Student: A tryptophan sits on a strand in the site this antibody Fv covers on a DUF3006 domain-containing protein from Bacillaceae.

The target sequence: MGKKQAVLDRIEDGQWAVLLVGEEEKEVILPIQKVPPKSKEGDWFIVTFVEDTVSSVVLDEEKTTSMQSSIQSKLQQLKKKKQSRYKNEK

The starting Fv: VH: EVQLVESGGGLVQPGGSLRLSCAASGFTNDDHAMNWVRQAPGKGLEWVGQIIKFNDRLTTHYAESVKGRFTISRDDSKNSLYLQMNSLKTEDTAVYYCARDDDPDALGMEYWGQGTTVTVSS VL: DIVMTQTPLSLSVTPGQPASISCKSSQSLVLSMGITLLNWVLQKPGQSPQRLIYEASKRDSGVPDRFSGSGSGTDFTLKISRVEAEDVGVYYCMQYLKGVTFGQGTKLEIK

Folding the sequences together gives this model.
């Protein structure tokens, strides 16, 4: 039994959820109904395995939020660098 | 309690049209798969098609034998599933069941209705 | 298309005796990470179908433990350890990996 982090990479045919699991980013394919309600591509999950079979998929709300914030922070850093060029004219 | 009730069956001539309904109640999950399955007299079960709802997106799939003639739709305000059947053939004669999932850990036609009978005959 | 083949198509069993039904699929029904997309459905005389087994081996709530499902990949079996009169009906396997396909059905009767 083991737990790994995963991200919902894509949904195929409105039917199949494709997760990238672990640091290896191994594709795991599940019926869409086995991911939590209201899940979106880019959401992160904790996936529990029993004997190499998926036992549960639970939203990792903290990781999902952290990854979203990281993207926004990087965008803000790029904006600040552009503004800094204007302000750093000595 | 969970219920699925089909209606709208009847006698229709070849080439005609008919619309079946399946009223659902007592389900807790908004994201689910709903299916139509038919059974010709004295025969086994045959899947007709499905509609899958996930995050307000609807996706339909159909058996080859009905593609282009049958359309599955749903009305969430009435908790209802529909099967529009056009260009009916005598081989479409069957009892039509709706079947639905609710428990995401136990997928695949978890609940079934009582069926409604369609007879396509001259 | 995935073809589902059941054997036997008809089975007559003395009450209290075991029964075994085979289902073979033309393709593996195992998704990545071992999820098996095979269910067993029973239609009792005059009734609507009802699910018995999901994911090849998991019993639905209220299904007696004399029913067991097994198998992997393409070969699946439903066993009834001691048949009772209430078990009569037609048993179907079904796959839900590519559309849905039912087997032909196995009619179980009491001798």
């Amino acid at each position: 039994m083991g737990k790994k982090q995963a991200v919902l990479d894509r949904i195929e045919d409105g039917q199949w959820a494709v997760l990238l699991v672990g640091e290896e980013e191994k594709e795991v394919i599940l019926p869409i109904q086995k991911v939590p309600p209201k899940s979106k591509e880019g959401d992160w999950f904790i996936v529990t395995f029993v004997e190499d079979t998926v036992s549960s998929v639970v939203l990792d709300e903290e990781k999902t939020t952290s990854m979203q914030s990281s993207i926004q922070s990087k965008l803000q850093q790029l904006k600040k660098k552009k503004q800094s060029r204007y302000k750093n004219e000595k | 309690e969970v219920q699925l009730v089909e209606s709208g069956g009847g006698l229709v001539q070849p080439g005609g049209s008919l619309r079946l309904s399946c009223a659902a109640s007592g389900f807790t999950n908004d994201d689910h798969a709903m299916n139509w399955v038919r059974q010709a007299p004295g025969k086994g079960l045959e899947w007709v098609g499905q509609i899958i709802k996930f995050n307000d997106r609807l996706t339909t799939h159909y058996a080859e034998s009905v593609k282009g003639r049958f359309t599955i739709s749903r009305d969430d305000s009435k908790n209802s599933l529909y099967l529009q059947m056009n260009s009916l053939k005598t081989e479409d004669t069957a009892v039509y069941y709706c079947a639905r999932d609710d428990d995401p850990d136990a997928l695949g036609m978890e609940y079934w209705g009582q069926g409604t009978t369609v007879t396509v005959s001259s | 298309d995935i073809v589902m083949t059941q054997t036997p198509l008809s089975l007559s069993v003395t009450p209290g005796q075991p029964a075994s039904i085979s289902c073979k699929s033309s393709q593996s029904l195992v998704l990545s990470m071992g999820i098996t997309l095979l269910n067993w459905v029973l239609q009792k005389p005059g009734q609507s179908p009802q699910r018995l087994i999901y994911e090849a081996s998991k019993r639905d709530s209220g299904v007696p433990d004399r029913f067991s499902g097994s198998g992997s990949g393409t070969d699946f079996t439903l066993k009834i350890s001691r048949v009772e009169a209430e078990d009569v009906g037609v048993y179907y396997c079904m796959q839900y990996l590519k559309g849905v396909t039912f087997g032909q059905g196995t009619k179980l009767e009491i001798k």

How should I read the mutants?

Tutor: Every structure is computed, so every effect on binding is a prediction, not a measurement. Numbering is sequential along each chain. Each mutant is made from and compared with the reference, the best design so far.

Student: VH Leu107 in CDR-H3 rests against target Pro31, Gln33 and Lys34. What does L107S do?

Tutor: Predicted affinity falls, and no reliable pose emerges. Serine is probably too small and polar to cover the proline ring and the neighboring side-chain carbons.

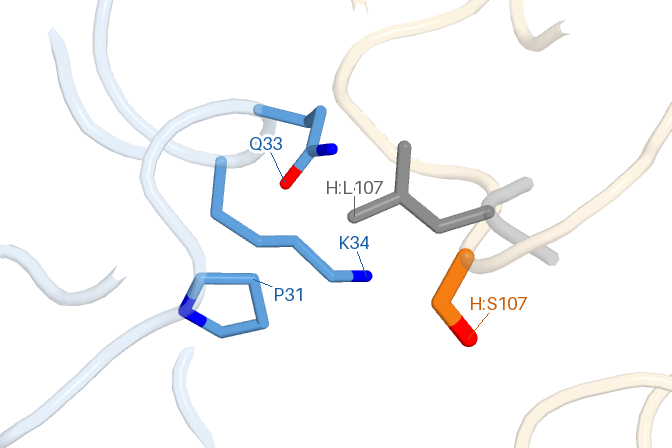
VH L107S near target Pro31, Gln33 and Lys34, with the old side chain gray, the new one orange and target residues blue. In every panel, a dashed line is a polar contact in that particular model; only those that persist from model to model count as bonds in the text.

Student: VL Leu37 in CDR-L1 touches target Trp16. What about L37W?

Tutor: Predicted affinity falls sharply. The binding mode becomes uncertain, but a bulky indole may not fit where leucine meets the target's ring.

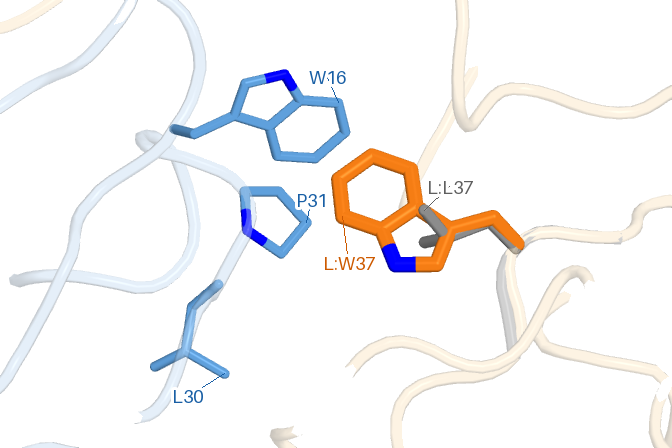
VL L37W laid onto the reference pose, near target Trp16, Leu30 and Pro31.

Student: And VH I52N, where the CDR-H2 isoleucine lies against target Gln15?

Tutor: Predicted affinity holds about level, so the reference stays. Asparagine only grazes target Asp13, Gly14 and Gln15. VH His61 loses its packing with target Gln15, and VH Leu107 with Lys34. Meanwhile, VH Pro104 meets target Gln33 and VH Asp105 forms a salt bridge with Lys34, so gains may offset losses.

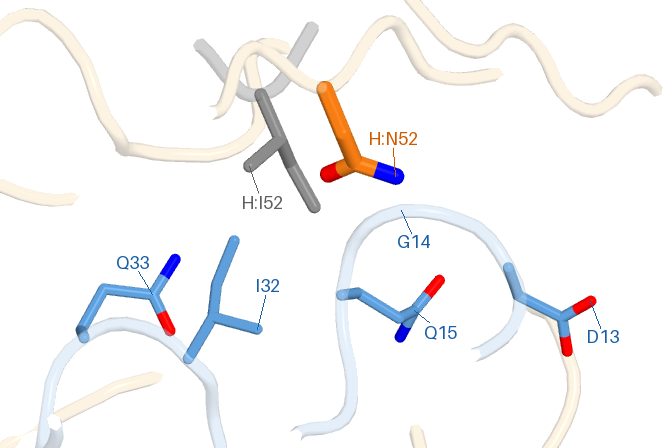
VH I52N with target Asp13, Gly14 and Gln15.

Student: VL Leu31 in CDR-L1 nestles among target Trp16, Ile29, Leu30 and Pro31. How does L31S fare?

Tutor: There is a large fall in predicted affinity, with no dependable pose. A small hydroxyl side chain probably leaves this hydrophobic patch unfilled.

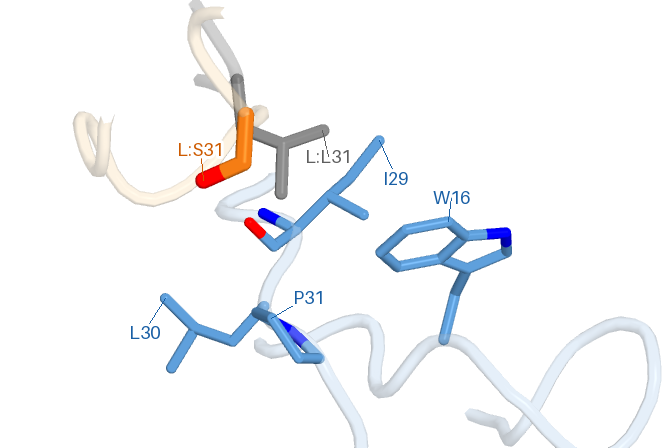
VL L31S laid onto the reference pose, among target Trp16, Ile29, Leu30 and Pro31.

Student: What if that same leucine becomes threonine, in VL L31T?

Tutor: Predicted affinity again falls steeply, and the placement is uncertain. Threonine's extra methyl apparently cannot replace leucine's nonpolar reach.

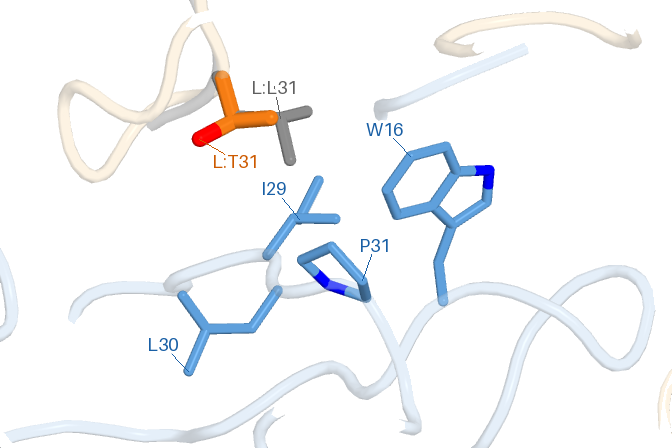
VL L31T with target Trp16, Ile29, Leu30 and Pro31.

Student: VL Glu55 in CDR-L2 forms a salt bridge with target Lys34. What follows from E55P?

Tutor: Predicted affinity falls, without a trustworthy pose. Proline removes the charge and constrains the backbone, and either could be responsible.

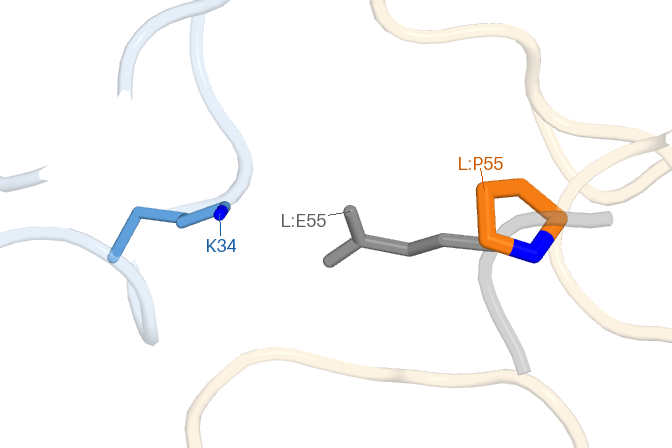
VL E55P beside target Lys34.

Student: VH Phe54 in CDR-H2 presses against target Ile11, Ile32 and Ser39. What does F54L do?

Tutor: It brings a steep fall in predicted affinity and leaves the pose unresolved. Leucine is also hydrophobic, which suggests that the ring's size and flat shape matter.

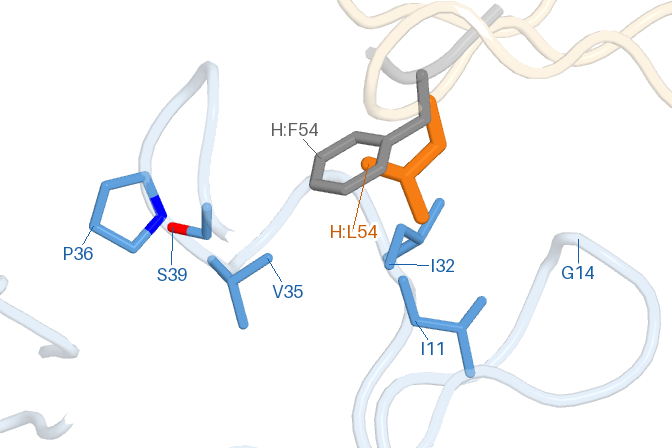
VH F54L laid onto the reference pose, near target Ile11, Ile32 and Ser39.

Student: VH Ala33 in CDR-H1 just brushes target Gln33. What about A33S?

Tutor: Predicted affinity rises, and this mutant becomes the reference. Serine's contact is still marginal, but VH Pro104 now lies against target Gln33. The benefit may be indirect, through how the loops settle.

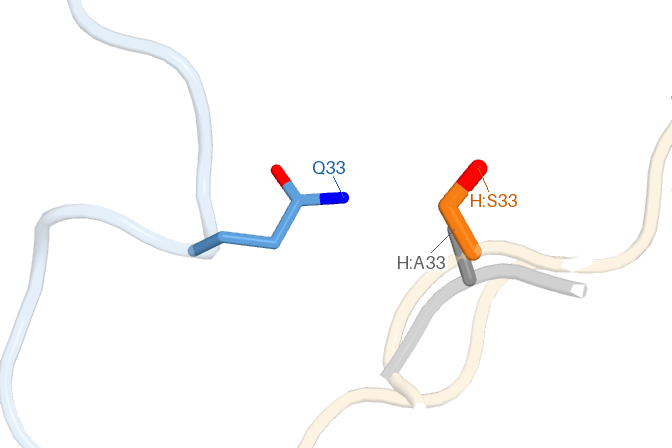
VH A33S beside target Gln33.

Student: VL Leu97 in CDR-L3 leans on target Trp16. How does L97D compare?

Tutor: Predicted affinity falls. Aspartate hardly reaches the ring, and VL Leu31 loses its packing with target Leu30. A carboxylate probably suits this aromatic surface poorly.

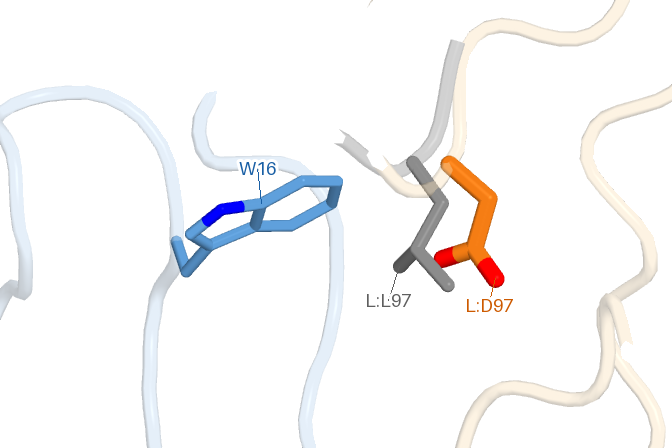
VL L97D beside target Trp16.

Student: Back at VL Leu31, amid target Trp16, Ile29, Leu30 and Pro31, what does L31V do?

Tutor: Here too, predicted affinity falls. Valine only skims Trp16 and Ile29. Together with serine and threonine, it suggests that this position needs length as well as hydrophobicity.

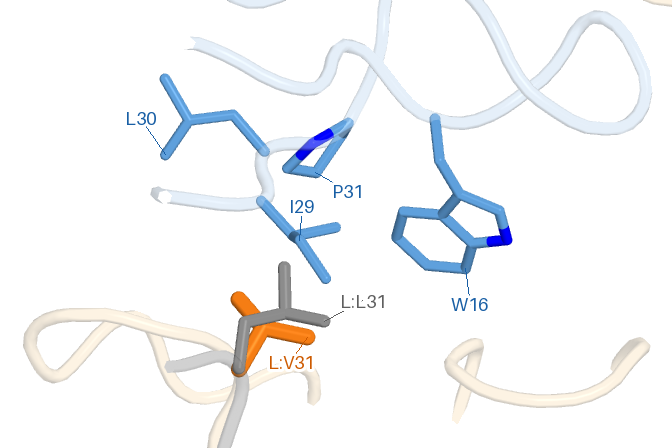
VL L31V with target Trp16, Ile29, Leu30 and Pro31.

Student: VL Gly34 in CDR-L1 has no consistent contact with the target. What happens with G34S?

Tutor: The result is a fall in predicted affinity and an uncertain pose. Contacts don't explain it, though the loop may need backbone angles that favor glycine.

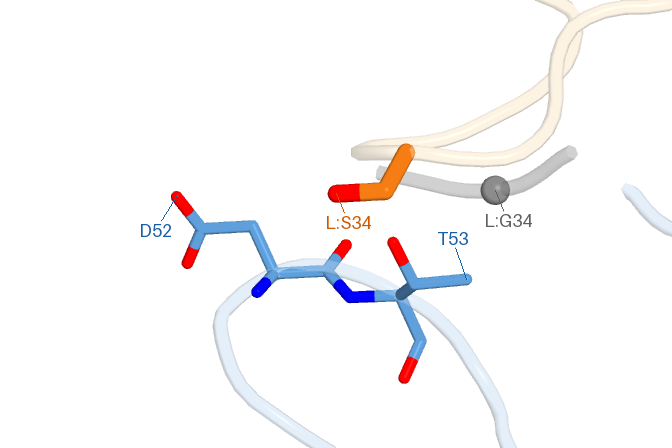
VL G34S laid onto the reference pose, near target Asp52 and Thr53.

Student: VH Asp31 in CDR-H1 also lacks a regular partner on the target. And D31N?

Tutor: Predicted affinity rises, so it joins VH A33S in the reference. Asparagine lightly brushes target Pro37 and Lys38, while VH Pro104 loses its packing with target Gln33. These contacts leave the gain unexplained.

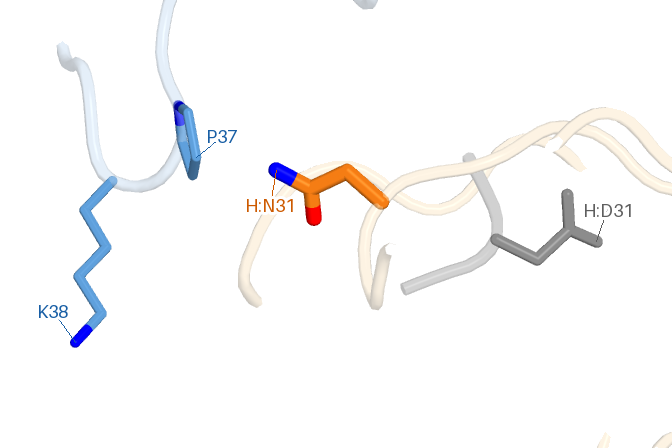
VH D31N near target Pro37 and Lys38, with the previous binder laid onto the new pose.

Student: VL Met33 in CDR-L1 lies across target Val28, Phe49, Asp52 and Val54. What does M33S do?

Tutor: Predicted affinity rises, and the substitution is carried forward. Serine's backbone hydrogen-bonds to the backbones of target Ile29 and Val54. Its hydroxyl also bonds to the Ile29 backbone, and it sits against target Leu30 and Val54. The small side chain probably lets the loop come close enough to pair with these strands.

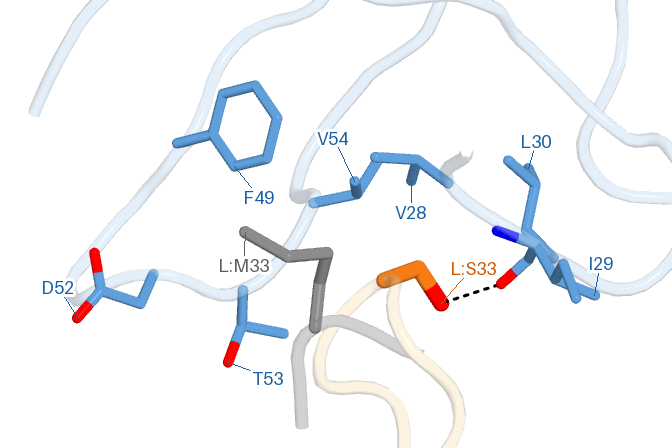
VL M33S with target Val28, Ile29, Leu30, Phe49 and Val54.

Student: With VL Ser33 bonded to target Ile29 and Val54, how does S33L fare?

Tutor: Predicted affinity falls. Leucine meets target Val28 and Phe49, and VL Ser32 gains packing with target Ile29, but the hydrogen bonds of VL position 33 disappear. Like methionine, leucine may hold the backbones apart.

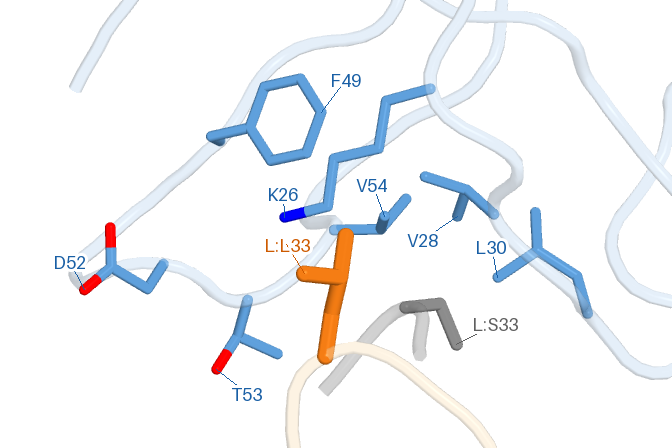
VL S33L with target Val28, Phe49 and Val54.

Student: And VL S33R, replacing that same hydrogen-bonded serine?

Tutor: Again predicted affinity falls. Arginine forms a salt bridge with target Asp52 and touches Val28 and Phe49, while VL Ser32 settles against target Ile29. However, serine's hydrogen bonds vanish, VH Leu107 and VL Ile35 lose their packing with target Lys34, and VL Leu97 loses Trp16. The charge pair apparently cannot repay the cost of bulk.

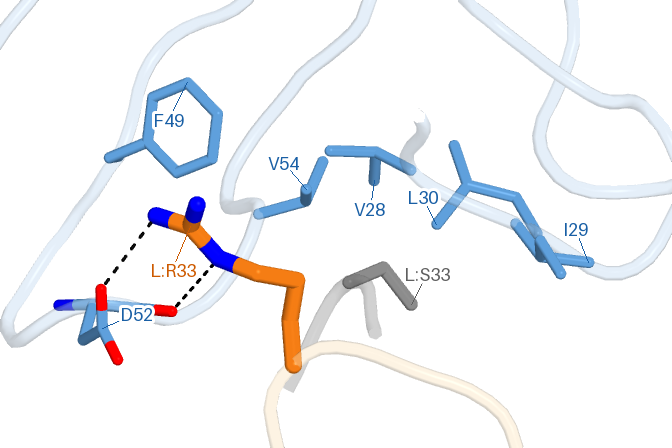
VL S33R with target Val28, Phe49 and Asp52.

Student: Which design comes out best?

Tutor: The one with VH D31N/A33S and VL M33S, whose predicted affinity is far above the start's and whose interface is modeled with confidence.

Its sequence: VH: EVQLVESGGGLVQPGGSLRLSCAASGFTNDNHSMNWVRQAPGKGLEWVGQIIKFNDRLTTHYAESVKGRFTISRDDSKNSLYLQMNSLKTEDTAVYYCARDDDPDALGMEYWGQGTTVTVSS VL: DIVMTQTPLSLSVTPGQPASISCKSSQSLVLSSGITLLNWVLQKPGQSPQRLIYEASKRDSGVPDRFSGSGSGTDFTLKISRVEAEDVGVYYCMQYLKGVTFGQGTKLEIK

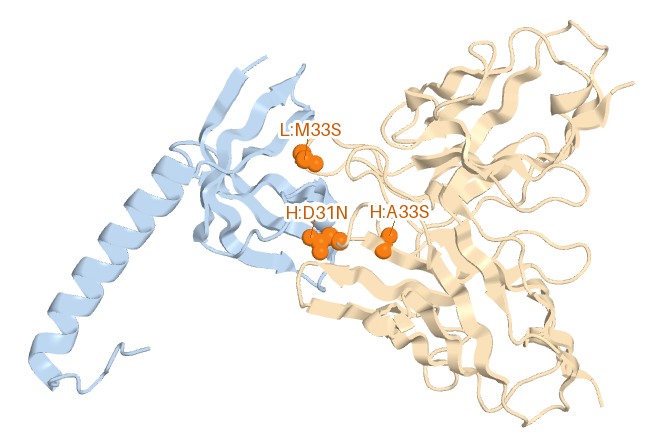
The final complex, with the target pale blue, the binder pale orange, and the side chains of VH D31N/A33S and VL M33S as orange spheres.

Student: So what does this target want from a binder?

Tutor: The predictions favor well-fitted nonpolar side chains around target Trp16 and Pro31, namely leucines at VL 31, 37 and 97 and at VH 107. They also favor the aromatic VH Phe54 against target Ile11 and Ile32, and the acidic VL Glu55 opposite target Lys34. At VL 33, they prefer a small serine that pairs with the backbone of target Ile29 and Val54. At the margins, they favor VH Asn31, VH Ser33 and VL Gly34, for less clear reasons.

They argue against shorter or polar replacements for the leucines at VL 31, VL 97 and VH 107, against removing the VH Phe54 ring, and against tryptophan at VL 37, proline at VL 55 or bulk at VL 33.